Tuning a nanobody against 2-C-methyl-D-erythritol 2,4-cyclodiphosphate synthase

The target is this enzyme from Pelotomaculum thermopropionicum: MRVGFGYDVHKLVEGRPLVLGGVSIPFVKGLLGHSDADVLAHAVMDALLGAAGAGDIGRHFPDNDGRYKGISSMKLLARVGDILSRQGLAVVNIDSVVVAQGPKLSPFIEEMQKRMAGALQIQPSQVSVKATTTEGLGFAGKGEGIAAYAVALVHKTGQAAT

The starting nanobody, numbered sequentially like the target, is: QVQLVESGGGSVQAGGSLRLSCAASGSVSRVNIAGWYRQAPGKQRELVAAIYDDGDTEYADFVKGRFTISRDNAKNTVYLQMNSLKPEDTAVYYCKAWVTLRGSGTSLDSYWGQGTQVTVSS

Co-folded model of the target and the binder:
Amino acid sequence: MRVGFGYDVHKLVEGRPLVLGGVSIPFVKGLLGHSDADVLAHAVMDALLGAAGAGDIGRHFPDNDGRYKGISSMKLLARVGDILSRQGLAVVNIDSVVVAQGPKLSPFIEEMQKRMAGALQIQPSQVSVKATTTEGLGFAGKGEGIAAYAVALVHKTGQAAT
Amino acid sequence: QVQLVESGGGSVQAGGSLRLSCAASGSVSRVNIAGWYRQAPGKQRELVAAIYDDGDTEYADFVKGRFTISRDNAKNTVYLQMNSLKPEDTAVYYCKAWVTLRGSGTSLDSYWGQGTQVTVSS
């Protein structure tokens, strides 16, 4: 059994779409970044890479590489799943928290879980997404950004890439 | 099978009004959340207005005071009343809705419409 942890944060700005866990959420602001800026997916990728001892998302998908400009984070997540599979690792479960003052995220959580699980070719029951505010405190509470945390548990399958 | 059909687009002179409709068809028991988006050529699709499950609304800053989003769940239809239209409002307008399907409990599924053109001439 191996554990990994991921954290990511992106600034909320006008005129960008809001994408969390592969779901486009109706909101007047979105997250700023080189990709679709899916902070939840990025935290999950870092957790999985950490569990594999394979570094972080920036090591595998650099911001200065044109191949990844504007790419969906669900495609990057699928590639992280391939990295795990080649090392003979399988996902046991993922737990995560999105820290946002708004919008209300509860209506979208199940779709986020399904989309991330689909990208990883695992069951939705293996992916847990929770949302919380900071009670108006700090950058998240002031609507300046959204943060995400993820923990991933993986195990050896006995099937390493040949 | 759910389809969202936008209607009410067209050409209008600056200062004019249009009312867009987005009707959900199929096995839909409720339109829980909906948004109107727009996309001009060469630009990203951007939110214009949203209506949430509790009836709260959000409007992009460029739209505030001119447009009104509303919902009629008896007809499974979402509206965008567009007043005081400007040439910069010219775009394809898209509806997105999160709906409860008949028999699915509380789970939401989301759908996009195919878009309706709005052209505002000076």

All structures and binding effects here come from computation, not measurement.

The binder's L108, in CDR3, only grazes the target's P107, so what does L108→G do? It is predicted to weaken binding sharply, and the starting design stays. No reliable binding arrangement emerges. Perhaps leucine helps shape the loop, which glycine would loosen.

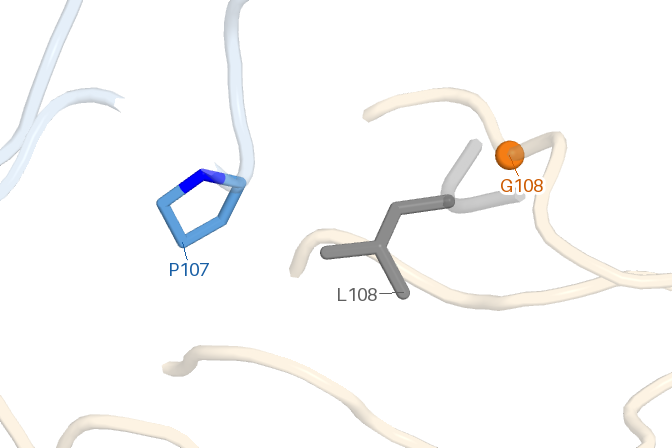
L108→G beside target P107, with the old side chain gray, the new one orange and target residues blue. In every panel, a dashed line is a polar contact in that particular model; the discussion ignores those that don't recur across predictions.

The binder's E58, in CDR2, lies against target F27 and V28, while its S110, in CDR3, brushes target E111. How does E58→D + S110→N fare? This candidate outperforms in silico and becomes the best design so far. D58 leaves F27 but keeps V28 and hydrogen-bonds to its backbone, while N110 hydrogen-bonds to E111. Either mutation, or both, could be responsible.

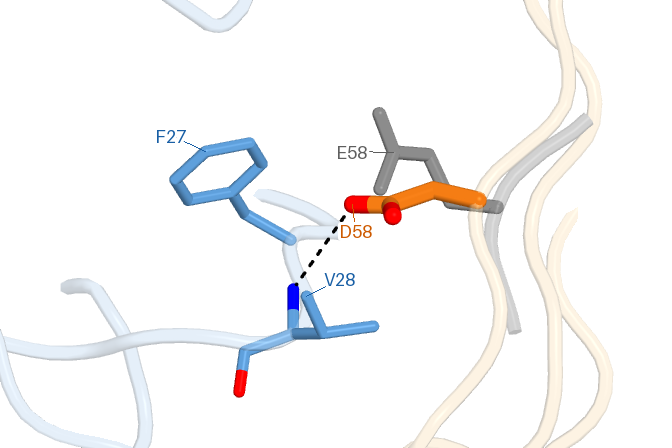
E58→D with target F27 and V28.

What about Y52→F, where the CDR2 tyrosine hydrogen-bonds to the backbone of target P26 and rests on target P103? Binding is predicted to weaken, so tyrosine stays. F52 leans on P26 without the hydrogen bond or the P103 contact. The hydroxyl, the only chemical difference, probably anchors the ring.

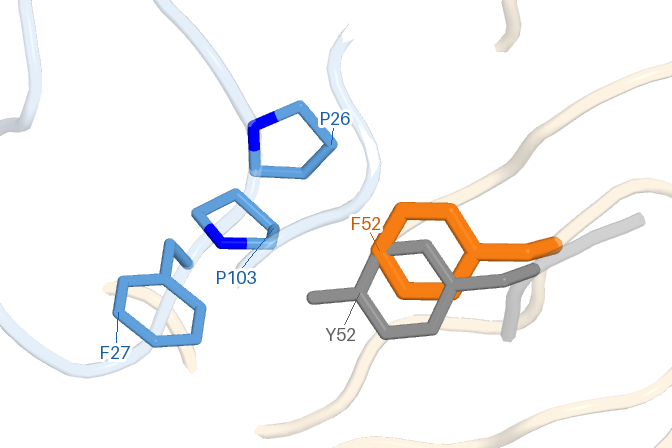
Y52→F with target P26, F27 and P103.

In CDR1, the binder's I33 nestles against P107 and F108 on a target helix. What follows from I33→F? The candidate underperforms badly in silico and is dropped. Its placement is uncertain, possibly because a rigid ring cannot fit where the compact isoleucine did.

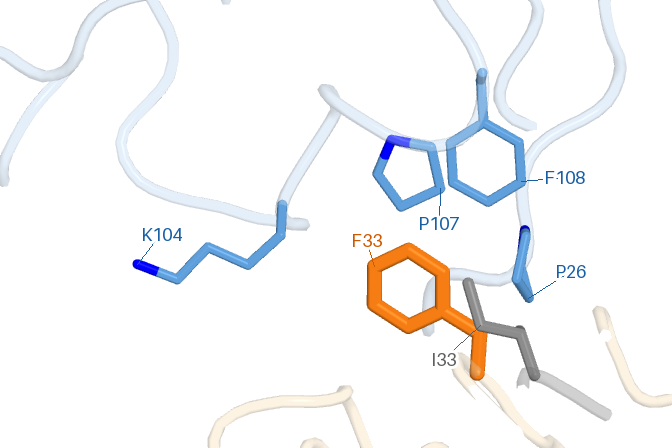
I33→F with target P26, K104, P107 and F108.

The binder's A50, in CDR2, just reaches target P26. Does A50→P make a difference? It is predicted to strengthen binding, and joins D58 and N110 in the best design so far. P50 only skims P26 and V28, so contacts explain little. Proline may steady the local backbone while taking little room.

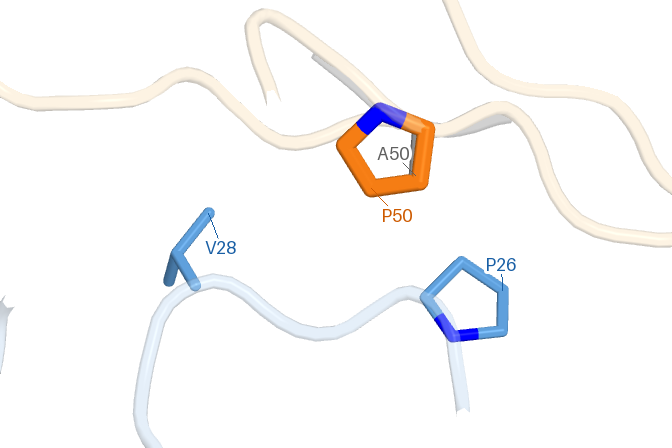
A50→P with target P26 and V28.

Now take P50→F + D54→E. The binder's proline skims target P26 and V28, and its D54, in CDR2, forms a salt bridge with target K104. What should we expect? The pair is predicted to weaken binding severely and is discarded. No dependable complex is found. The ring may crowd the target loop, or the longer acid may misplace its charge.

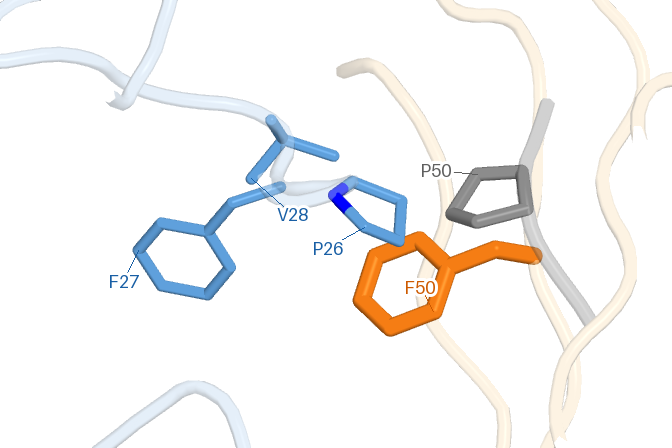
P50→F with target P26, F27 and V28.

How about P50→I + N110→V, replacing that same proline and the binder's hydrogen bond partner for target E111? This candidate falls far below the best design so far in silico, and neither mutation is kept. I50 presses on target P26 and F27, but the binder's framework L47 loses P26, and V110 finds no lasting partner. Valine's side chain cannot hydrogen-bond, and isoleucine may displace a neighbor; either could be costly.

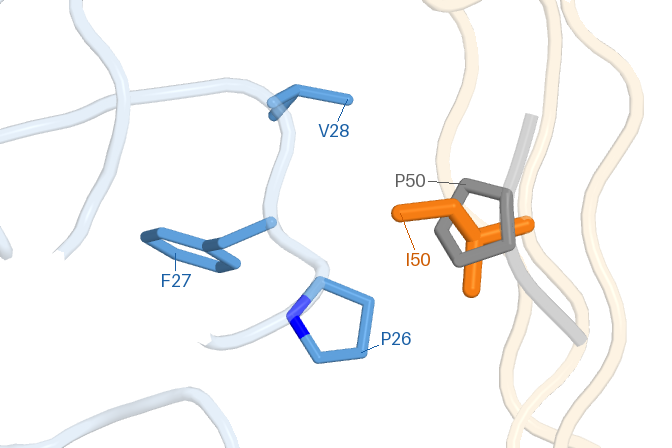
P50→I with target P26, F27 and V28.

At this point the binder's D58 rests on target V28, and its S107, in CDR3, hydrogen-bonds to target E110. Where does D58→F + S107→R lead? It underperforms heavily in silico and is set aside. F58 covers target F27 and V28, but R107 sits near the target's positively charged K114. Binder P50 and Y52 gain packing on P26, and Y52 on F108, while L47 loses V28 and D54 loses its salt bridge. Repulsion, a shifted fit, or both may outweigh the gains.

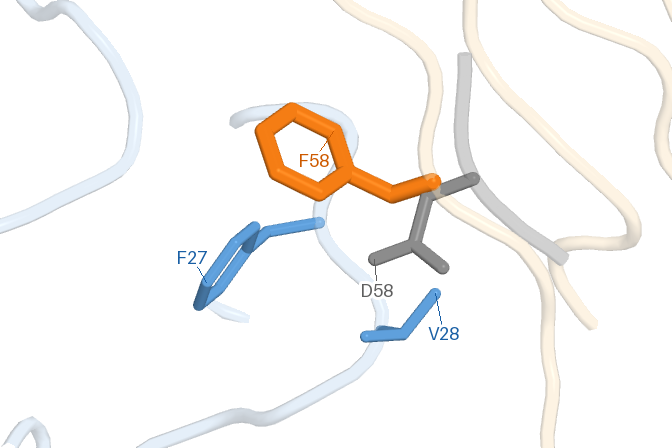
D58→F with target F27 and V28.

Consider I33→Y + Y59→F. The binder's I33 sits on target P107 and F108, and its Y59, in CDR2, hardly meets target V28. What happens? Predicted binding weakens greatly, so both original residues remain. The model cannot place this candidate convincingly. A ring at 33 is the likelier cause, given the phenylalanine result, though Y59→F is never tested alone.

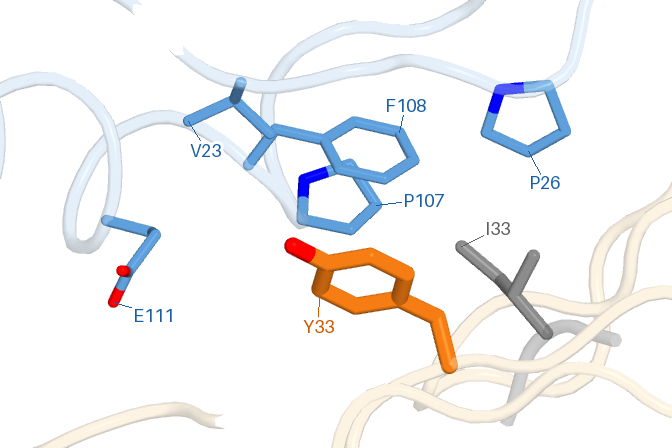
I33→Y with target V23, P26, P107, F108 and E111.

What does P50→L do by itself, in place of proline's light touch on target P26 and V28? It is predicted to weaken binding substantially, and proline stays. L50 settles on P26, binder Y52 and D56 meet target K104, and D56 forms a salt bridge there. Yet L47 loses P26, Y52 loses its backbone hydrogen bond, and D58 loses V28. The extra bulk seems to push the binder off its established contacts.

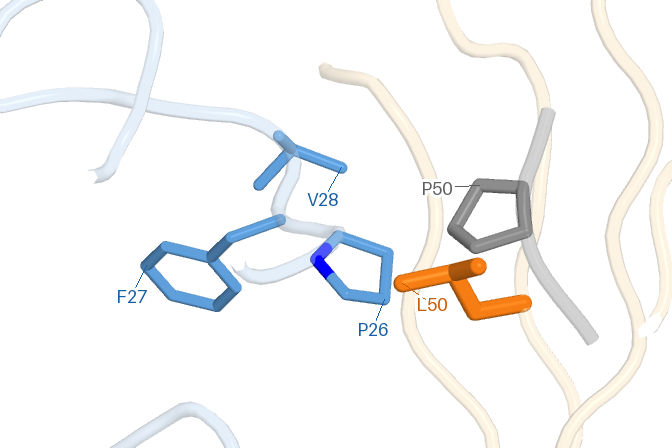
P50→L with target P26, F27 and V28.

And P50→D + N110→S, which puts an acid where proline skirts target P26 and V28, and shortens the binder residue that bonds to target E111? The candidate underperforms by a wide margin in silico and is not retained. No clear binding mode appears. The starting design accommodated S110, so suspicion falls on burying a charge against nonpolar residues.

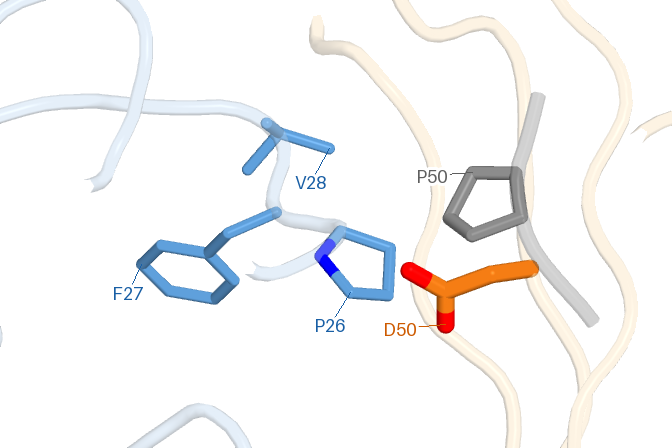
P50→D with target P26, F27 and V28.

The binder's W98, in CDR3, spans target P26 and F108, while its S107 bonds to target E110. How does W98→Y + S107→Y compare? A large loss of binding is predicted, and the pair is rejected. Y98 keeps both contacts and hydrogen-bonds to the backbone of target S24; Y107 lies against target E110 and K114 without serine's hydrogen bond. The smaller ring at 98 or the lost bond might be responsible, but the contacts do not settle it.

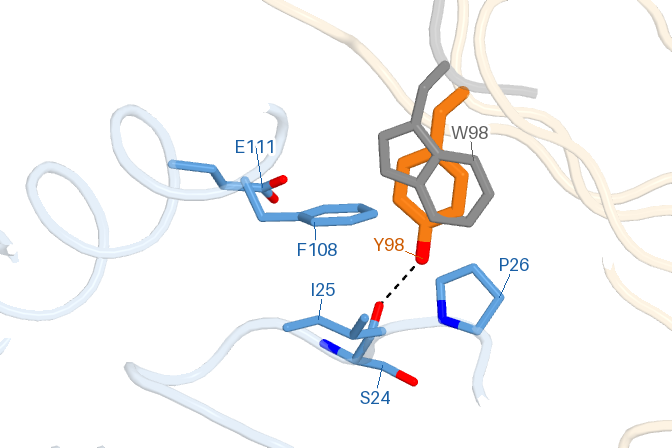
W98→Y with target S24, I25, P26, F108 and E111.

Return to the binder's Y52 and its hydrogen bond to the backbone of target P26. What comes of Y52→M? It underperforms in silico, leaving tyrosine in place. M52 touches target F108 and binder P50 moves against P26, but the bond is gone. As with phenylalanine, nonpolar contact apparently cannot replace it.

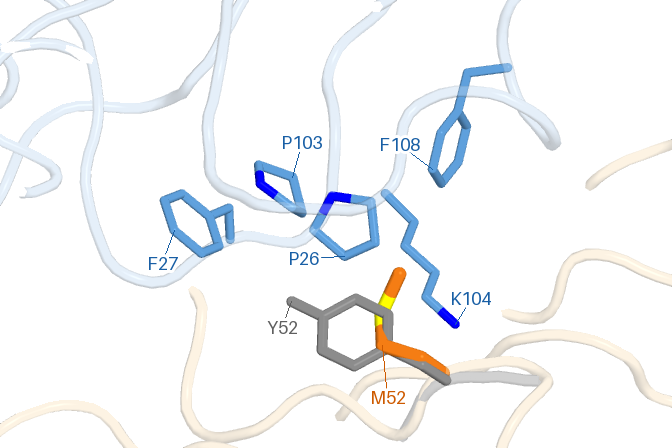
Y52→M with target P26, F27, P103, K104 and F108.

What of W98→L, exchanging the binder's tryptophan on target P26 and F108 for another hydrophobic residue? This is predicted to weaken binding drastically and is not adopted. The binder has no well-defined position. Leucine probably lacks the broad, flat surface needed to span both residues.

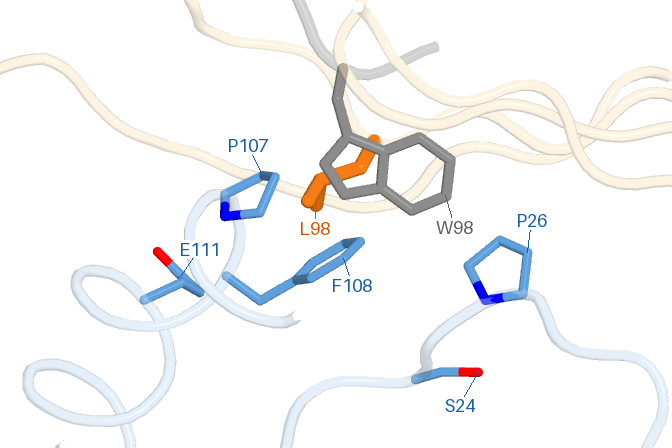
W98→L with target S24, P26, P107, F108 and E111.

Take Y59→W + W98→H, altering the binder's faint contact with target V28 and its bridge across target P26 and F108. What is the result? The candidate underperforms severely in silico, and the best design so far stands. No trustworthy arrangement is obtained. A smaller, more polar ring at 98 would fit the earlier losses there, although W59 may contribute.

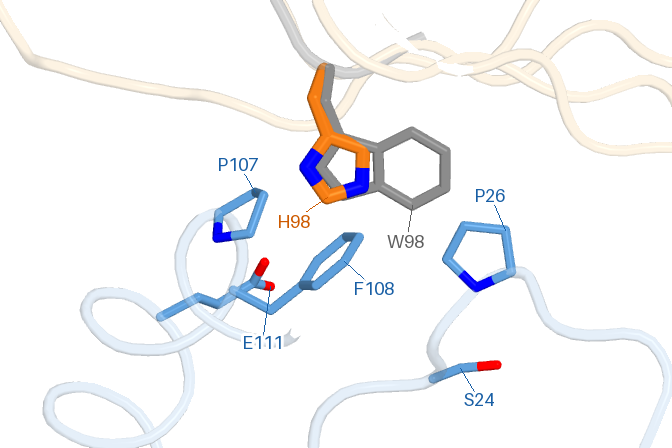
W98→H, laid onto the earlier design's pose, with target S24, P26, P107, F108 and E111.

The best design overall carries A50→P + E58→D + S110→N. It far outperforms the start in silico, with a confidently modelled interface: QVQLVESGGGSVQAGGSLRLSCAASGSVSRVNIAGWYRQAPGKQRELVAPIYDDGDTDYADFVKGRFTISRDNAKNTVYLQMNSLKPEDTAVYYCKAWVTLRGSGTSLDNYWGQGTQVTVSS

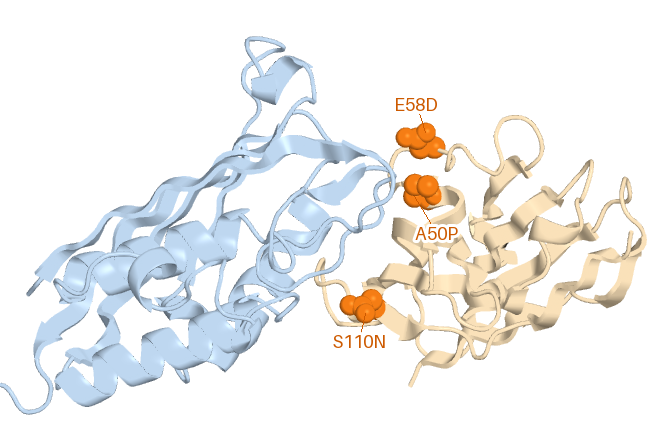
The final complex, with the target pale blue, the binder pale orange and side chains that differ from the start as orange spheres.

So what does this target want? The predictions favor nonpolar cover for its P26–V28 loop and the helix residues P107 and F108. On the binder, that means a broad tryptophan at 98, a compact isoleucine at 33 and leucine at 108, which now rests on P107. L47, never varied, covers the loop, with D58 alongside on V28. Position 50 does best with a small, rigid proline.

Around that core, the predictions favor the hydroxyl of binder Y52 on the backbone of target P26. They also retain binder D54 opposite target K104, S107 opposite E110 and N110 opposite E111, although these three were changed only in pairs. Binder D61 remains near the like-charged target E14, an untested feature.

The predictions argue against rings at binder position 33, smaller residues at 98, glycine at 108, loss of the hydroxyl at 52 and bulk at 50. More tentatively, they disfavor an acid at 50 and a positive charge near target K114.